Student: The target is a cupin type-2 domain-containing protein from Arcticibacter, possibly just one domain of it: MFIHLDVDEIIPVSTSHAVGLKKILAQGSDQPVKLKQVAFGKLLPGQNVPIHVHPDMDEVYFFQNGYGIAKVDDVVYDLKPGIFVYIPAGSKHDISCSTTPLEFFYFGLENINEANTLLHP

The starting design is a 67-residue minibinder: MNFKSFEDMLDVLIEYFKNDPEKVAPLKRVDKIAKEDLVIPTSEELTQFLNDMYDIENLYQEYQKAQ

A model of the two together, with the target as the first chain:
């Protein structure tokens, strides 16, 4: 499920197990995943990540600074500080920086169900 | 400060925040997942994990500002 939201606009909720407030960013399916490829990324003005697809891995982005766009399945989404993006496996996407360096924290969540790997040799 | 890996970053942050149980808890949960290569099996556990990663990103920024 594709998600694009501003974390600063989410209403925090209380948890029963700890003092503090949490923001619900996504509700995934009950598909098991593994953490992959955690990194901090930076795109300078005019740079982009070329359009690509990850057949078996979801990608998660927390945008920290700067401005840009994400083009996901031919739809354009604005990127600014506080934007959270969840890109499901199989979605075509690219990310580009506009005029201020785009800085983000990102990682992959690899789907463990092997059924889809036979379709992408 | 340069970290050689996400796991190294987690080690540094856990030590830095060790006396703050609320800050160290998300770090330790994610550290176990990353170092033990654990599966995140359900949508509820994924929701917790995404909140923990958001908290860790903020803790990293707090750590960097204090350096």
């Amino acid at each position: 499920m594709f998600i694009h939201l501003d974390v600063d606009e989410i209403i925090p909720v209380s948890t029963s197990h700890a003092v503090g407030l949490k923001k619900i960013l996504a509700q995934g399916s009950d598909q098991p995943v593994k953490l992959k490829q955690v990194a901090f990324g930076k795109l300078l003005p005019g740079q982009n990540v070329p359009i690509h697809v990850h057949p078996d891995m979801d990608e998660v982005y927390f945008f920290q600074n700067g401005y840009g766009i994400a083009k996901v399945d031919d739809v354009v989404y604005d990127l600014k500080p506080g934007i959270f993006v969840y890109i499901p496996a199989g979605s075509k996407h690219d990310i580009s920086c506009s005029t201020t360096p785009l800085e983000f924290f990102y990682f992959g969540l690899e789907n463990i169900n092997e059924a889809n790997t036979l379709l992408h040799p | 400060m340069n970290f050689k890996s996400f796991e190294d970053m987690l080690d540094v942050l856990i030590e830095y925040f060790k006396n703050d149980p609320e800050k160290v808890a998300p770090l330790k949960r994610v550290d176990k997942i990353a170092k033990e290569d654990l599966v995140i099996p359900t949508s509820e556990e994924l929701t917790q994990f995404l909140n923990d990663m958001y908290d860790i990103e903020n803790l990293y920024q707090e750590y960097q500002k204090a350096q």

Where do they meet?

Tutor: The complexes are modeled and the binding outcomes predicted from them, so nothing here is measured. The binder's third helix lies across target strands bearing Leu35, Val38, Phe40, Val60, Phe62, Tyr86, Phe105 and Phe107, with polar Gln64 alongside. Its first helix reaches the same surface, and a binder loop runs beside target Pro32, Val33 and Lys34.

Student: What happens with F6L and I40V together?

Tutor: Binder Phe6, in the first helix, rests against target Val38 and Phe105. Ile40, in the loop, touches target Val33 and shares a backbone hydrogen bond with it. Predicted binding is greatly reduced, and the mutant has no reliable placement on the target. Both edits shrink hydrophobic side chains, which may loosen the fit, but their effects cannot be separated.

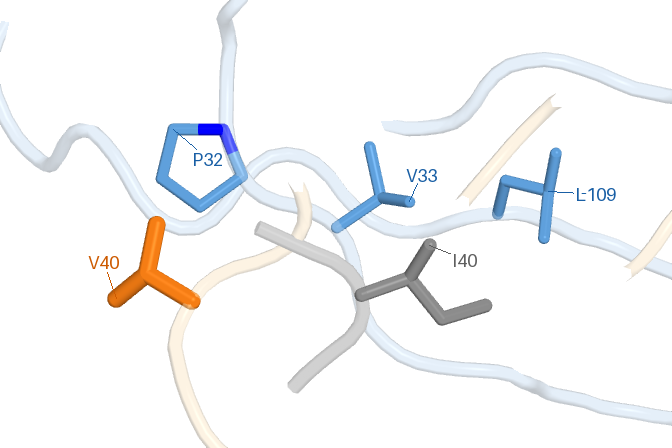
I40V is overlaid on the starting pose near target Pro32, Val33 and Leu109, with the old side chain gray, the new one orange and target residues blue. Here and below, any dashes link polar atoms that lie close in one sampled model; the text goes by what most predictions agree on, which may be fewer bonds.

Student: What about I56V?

Tutor: Ile56, in the binder's third helix, has no lasting contact with the target. Predicted binding is essentially unchanged. Valine makes no contact either, so the missing methyl group seems to matter little. The starting design remains the current lead.

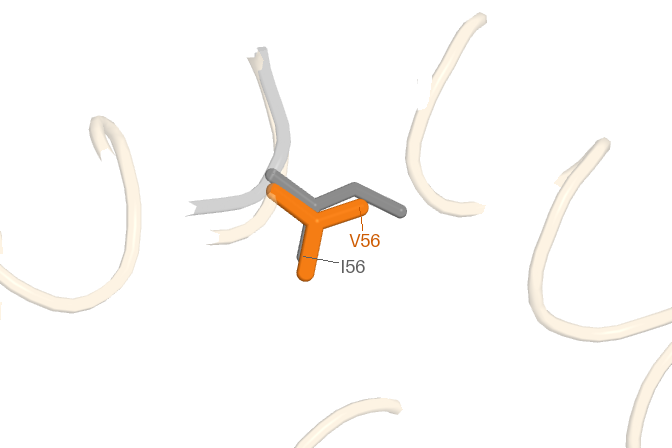
I56V is shown with no target residue close enough to draw.

Student: And S43P with N51E?

Tutor: Both sit in the third helix. Ser43 hydrogen-bonds to target Asp30 through its backbone and side chain, while Asn51 touches target Lys22 and hydrogen-bonds to the backbone of Lys23. By the model, this mutant is far less likely to bind, and its position is uncertain. Proline lacks serine's hydroxyl and backbone NH, and glutamate lacks asparagine's side-chain donor, so either edit could break those bonds.

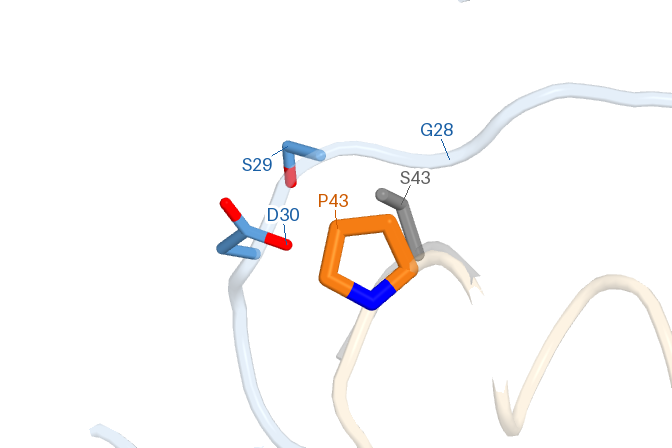
S43P is overlaid on the starting pose beside target Gly28, Ser29 and Asp30.

Student: How does D8E fare?

Tutor: Asp8, in the first helix, makes no consistent target contact. Predicted affinity is much lower, with no dependable bound arrangement. The contacts do not explain this result.

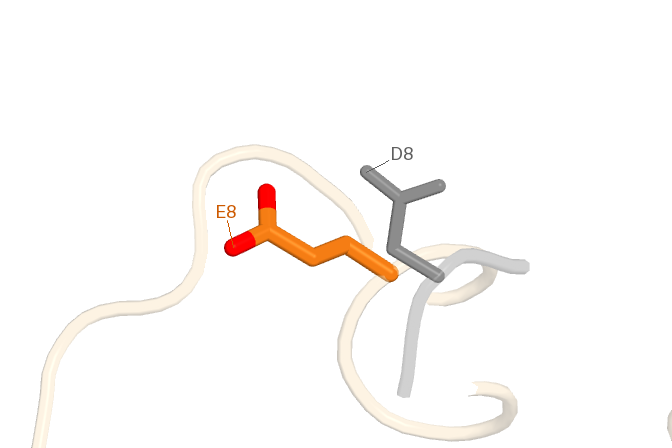
D8E appears with no target residue within drawing range.

Student: What does V39W do?

Tutor: Val39, in the binder loop, lies against target Pro32, Lys34 and Ile112. Predicted binding is sharply reduced. The model cannot place the mutant with confidence, perhaps because tryptophan's large ring crowds the loop next to its backbone hydrogen bond.

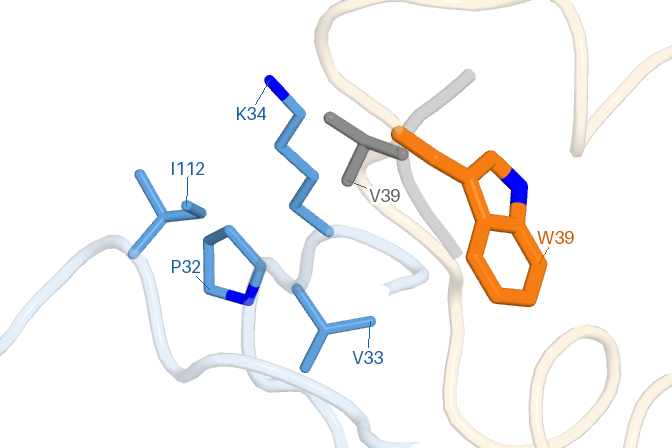
V39W is shown with target Pro32, Val33, Lys34 and Ile112.

Student: What about E22K plus L46F?

Tutor: Binder Glu22, in the second helix, has no regular target partner, and Leu46, in the third, grazes target Tyr86 and Leu109. The model makes this mutant far less likely to bind and finds no convincing pose. The ring may be too bulky, or the charge reversal may disturb the binder; the pair leaves that open.

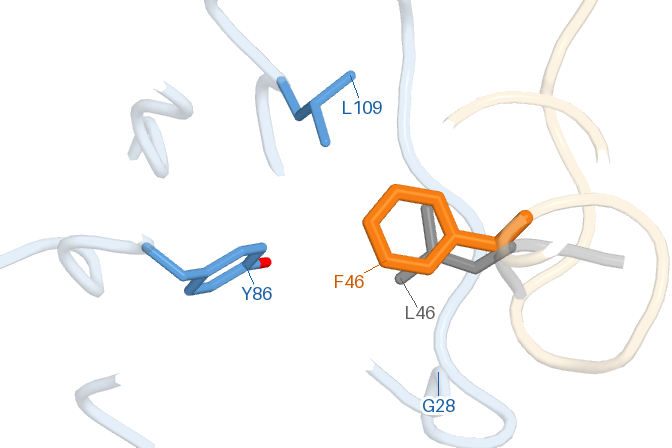
L46F is shown near target Gly28, Tyr86 and Leu109.

Student: And Q61L?

Tutor: Gln61, late in the third helix, only brushes target Gln64. Predicted binding is improved. Leu61 settles against that glutamine, plausibly covering the nonpolar stretch of its side chain. This mutant becomes the current lead.

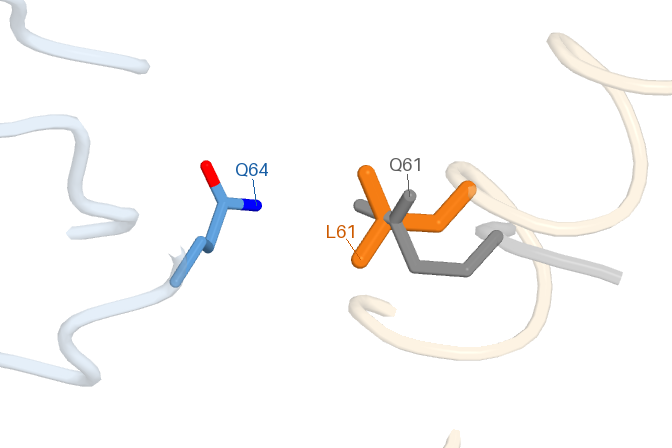
Q61L is shown beside target Gln64.

Student: What does adding P41E do?

Tutor: Pro41, in the binder loop, lightly touches target Asp30, Gln31 and Pro32. Predicted affinity is higher. Glu41 has the same faint contacts, so they offer no explanation, though releasing proline's backbone constraint might suit the loop. The current lead now carries P41E and Q61L.

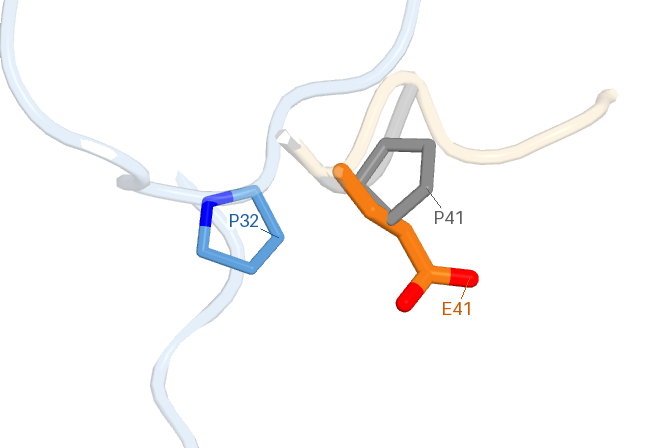
P41E is shown next to target Pro32.

Student: How about Q64L in the binder?

Tutor: The binder's own Gln64, in the third helix, has no persistent target contact. Predicted binding stays about the same. Leucine finds no partner either, which probably explains why the extra hydrophobic surface adds nothing. The edit is not kept.

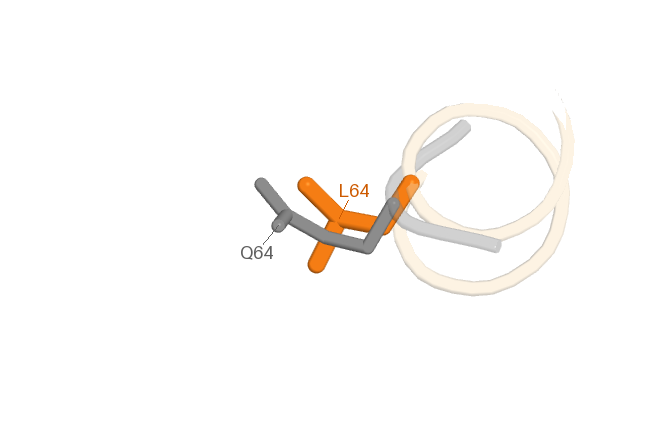
Binder edit Q64L is shown without any target residue near enough to draw.

Student: What happens with I40P and L61F?

Tutor: Binder Ile40 has its side-chain contact and backbone hydrogen bond with target Val33, while Leu61 only skims target Gln64 in the current lead. Predicted binding is greatly reduced, and no trustworthy pose emerges. Proline cannot donate a backbone hydrogen bond and may distort the pairing, but the larger ring at 61 could also contribute.

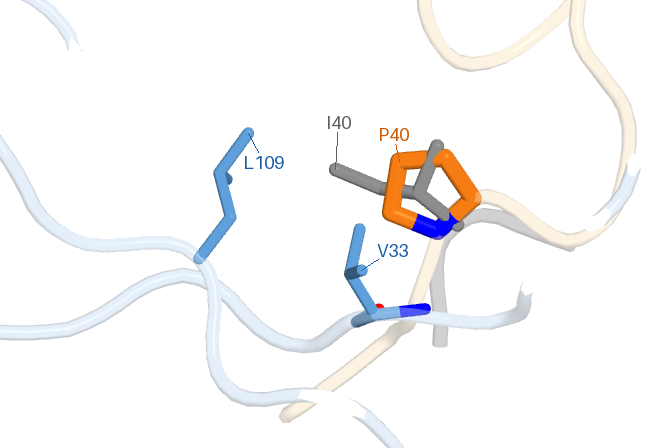
I40P is overlaid on the current lead's pose near target Val33 and Leu109.

Student: And M53V?

Tutor: Met53, midway along the third helix, presses against target Val38, Phe105 and Phe107. Predicted affinity is far lower. Val53 touches target Phe62 and Phe107, and contacts shift elsewhere. Binder Phe3, Phe6 and Met9 pick up target Phe40, Phe107 and Phe105, respectively. Meanwhile binder Leu50 loses target Phe107, Tyr60 loses target Phe40, and Glu57 loses its hydrogen bond to target Gln64. Short, branched valine probably cannot fill methionine's space, so the helices settle differently.

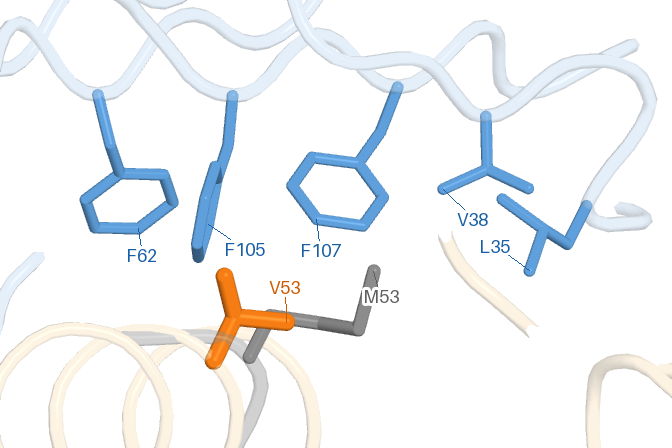
M53V is shown among target Leu35, Val38, Phe62, Phe105 and Phe107.

Student: What does D37E change?

Tutor: Asp37, in the binder loop, lies against target Lys34 and forms a salt bridge with it. Predicted binding is about unchanged. Glu37 makes only glancing contact with the lysine, suggesting that this salt bridge is not essential. The current lead keeps Asp37.

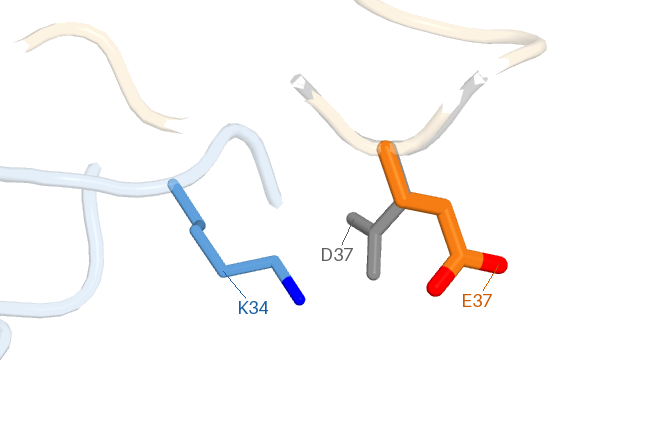
D37E is shown beside target Lys34.

Student: And E44Q?

Tutor: Glu44, early in the third helix, has no stable target contact in the current lead. By the model, the mutant is about as likely to bind. Gln44 also lacks a partner, so the charge appears unimportant, and Glu44 stays.

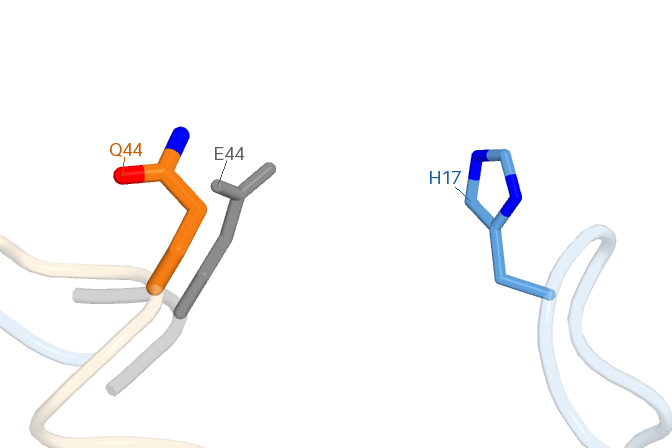
E44Q is shown with target His17.

Student: How does L50A turn out?

Tutor: Leu50, in the third helix, nestles against target Val60, Tyr86 and Phe107. Predicted binding is strongly reduced. Ala50 touches target Leu21 instead, and binder Tyr54 gains a contact with target His17. Alanine likely leaves the hydrophobic patch unfilled and lets the interface shift.

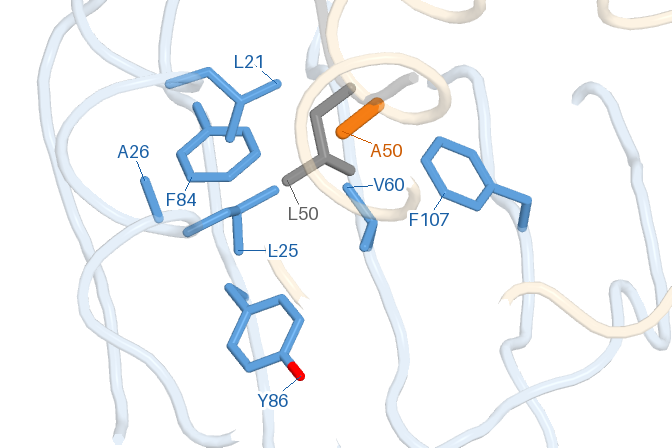
L50A is shown among target Leu21, Leu25, Ala26, Val60, Phe84, Tyr86 and Phe107.

Student: What about I56V together with E57L?

Tutor: In the third helix, Ile56 still has no lasting target contact, while Glu57 hydrogen-bonds to target Gln64 and lies against it and Phe105. Predicted affinity is higher. Val56 stays out of contact, but Leu57 meets target Phe40, Phe62, Gln64 and Phe105. Since I56V alone makes little difference in the starting design, E57L is the likely cause: nonpolar contact with these aromatic rings seems worth more than the hydrogen bond. Both edits join the current lead.

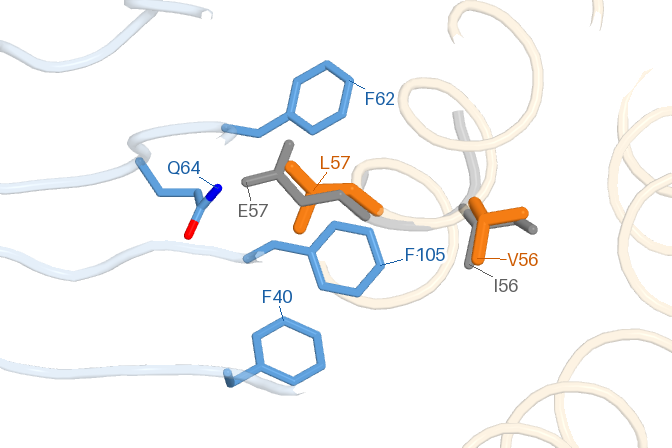
E57L and I56V are shown with target Phe40, Phe62, Gln64 and Phe105.

Student: What does F6E do?

Tutor: Binder Phe6 reaches from the first helix to target Val38 and Phe105. Predicted binding is reduced. Glu6 keeps the Val38 contact but loses Phe105, and a carboxylate is presumably a poor substitute for a ring on this nonpolar surface. Phe6 stays.

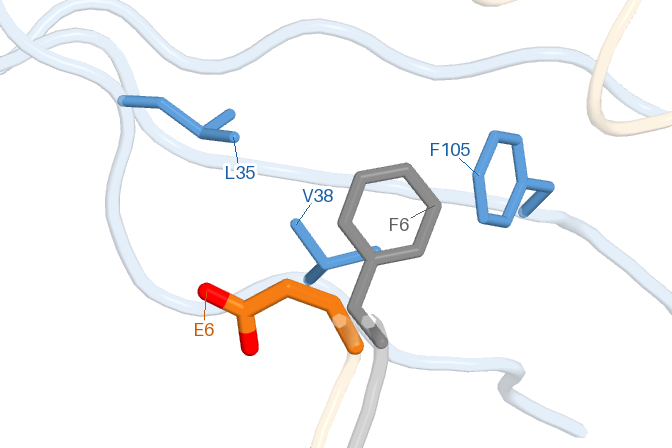
F6E is shown near target Leu35, Val38 and Phe105.

Student: And L50M with Y60I?

Tutor: In the current lead's third helix, Leu50 contacts target Ile24, Val60, Phe84, Tyr86 and Phe107, and Tyr60 leans on target Phe40. The mutant is much less likely to bind, by the model. Met50 keeps all those partners except Ile24, Ile60 still meets Phe40, and binder Phe6 loses target Phe105. Exact shape may matter beyond hydrophobicity, but these modest changes hardly explain so large a drop, and neither edit is isolated.

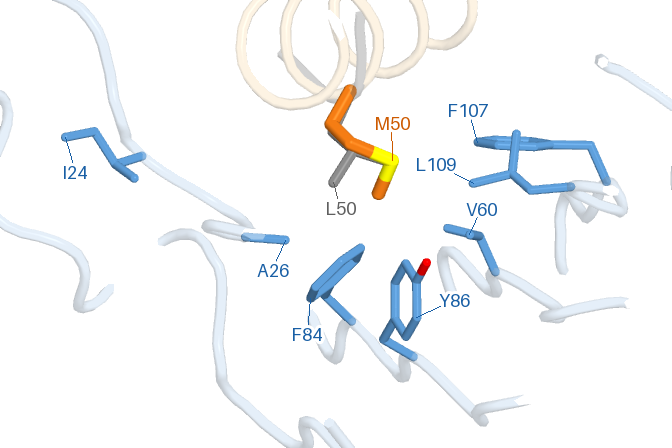
L50M is shown among target Ile24, Ala26, Val60, Phe84, Tyr86, Phe107 and Leu109.

Student: Which design is best overall?

Tutor: The one carrying P41E, I56V, E57L and Q61L, whose predicted binding is greatly improved over the start, with a confidently modeled interface: MNFKSFEDMLDVLIEYFKNDPEKVAPLKRVDKIAKEDLVIETSEELTQFLNDMYDVLNLYLEYQKAQ

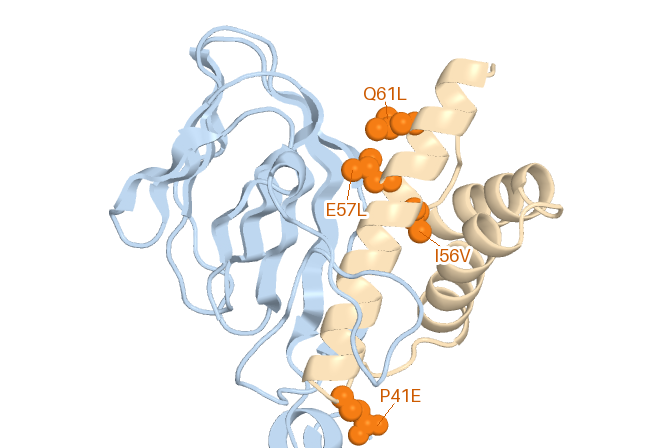
The final complex has the target in pale blue and the binder in pale orange, with side chains that differ from the start as orange spheres.

Student: So what does this target want from a binder?

Tutor: The predictions favor a helix that covers the target's hydrophobic strands with well-fitting nonpolar side chains. Binder Leu50 fills the patch around target Val60, Tyr86 and Phe107; Met53 reaches target Val38, Phe105 and Phe107; and Leu57 meets target Phe40, Phe62 and Phe105. Binder Phe6 adds a ring from the first helix, and leucine is preferred to glutamine at 61. Binder Phe49, Tyr54 and Tyr60 extend this surface, though none is edited alone.

Around that core, the favored design keeps binder Val39 compact, has glutamate rather than proline at 41, and pairs the backbone of Ile40 with target Val33. It also retains the hydrogen bonds from binder Ser43 and Asn51, although the evidence at 40, 43 and 51 comes from paired edits.

The predictions disfavor shortening binder residues 50 or 53, putting a negative charge at 6, or placing tryptophan at 39, and they suggest caution with proline where the backbone forms hydrogen bonds. Positions without target contacts often tolerate an edit, but D8E shows that even a conservative one can greatly reduce predicted binding.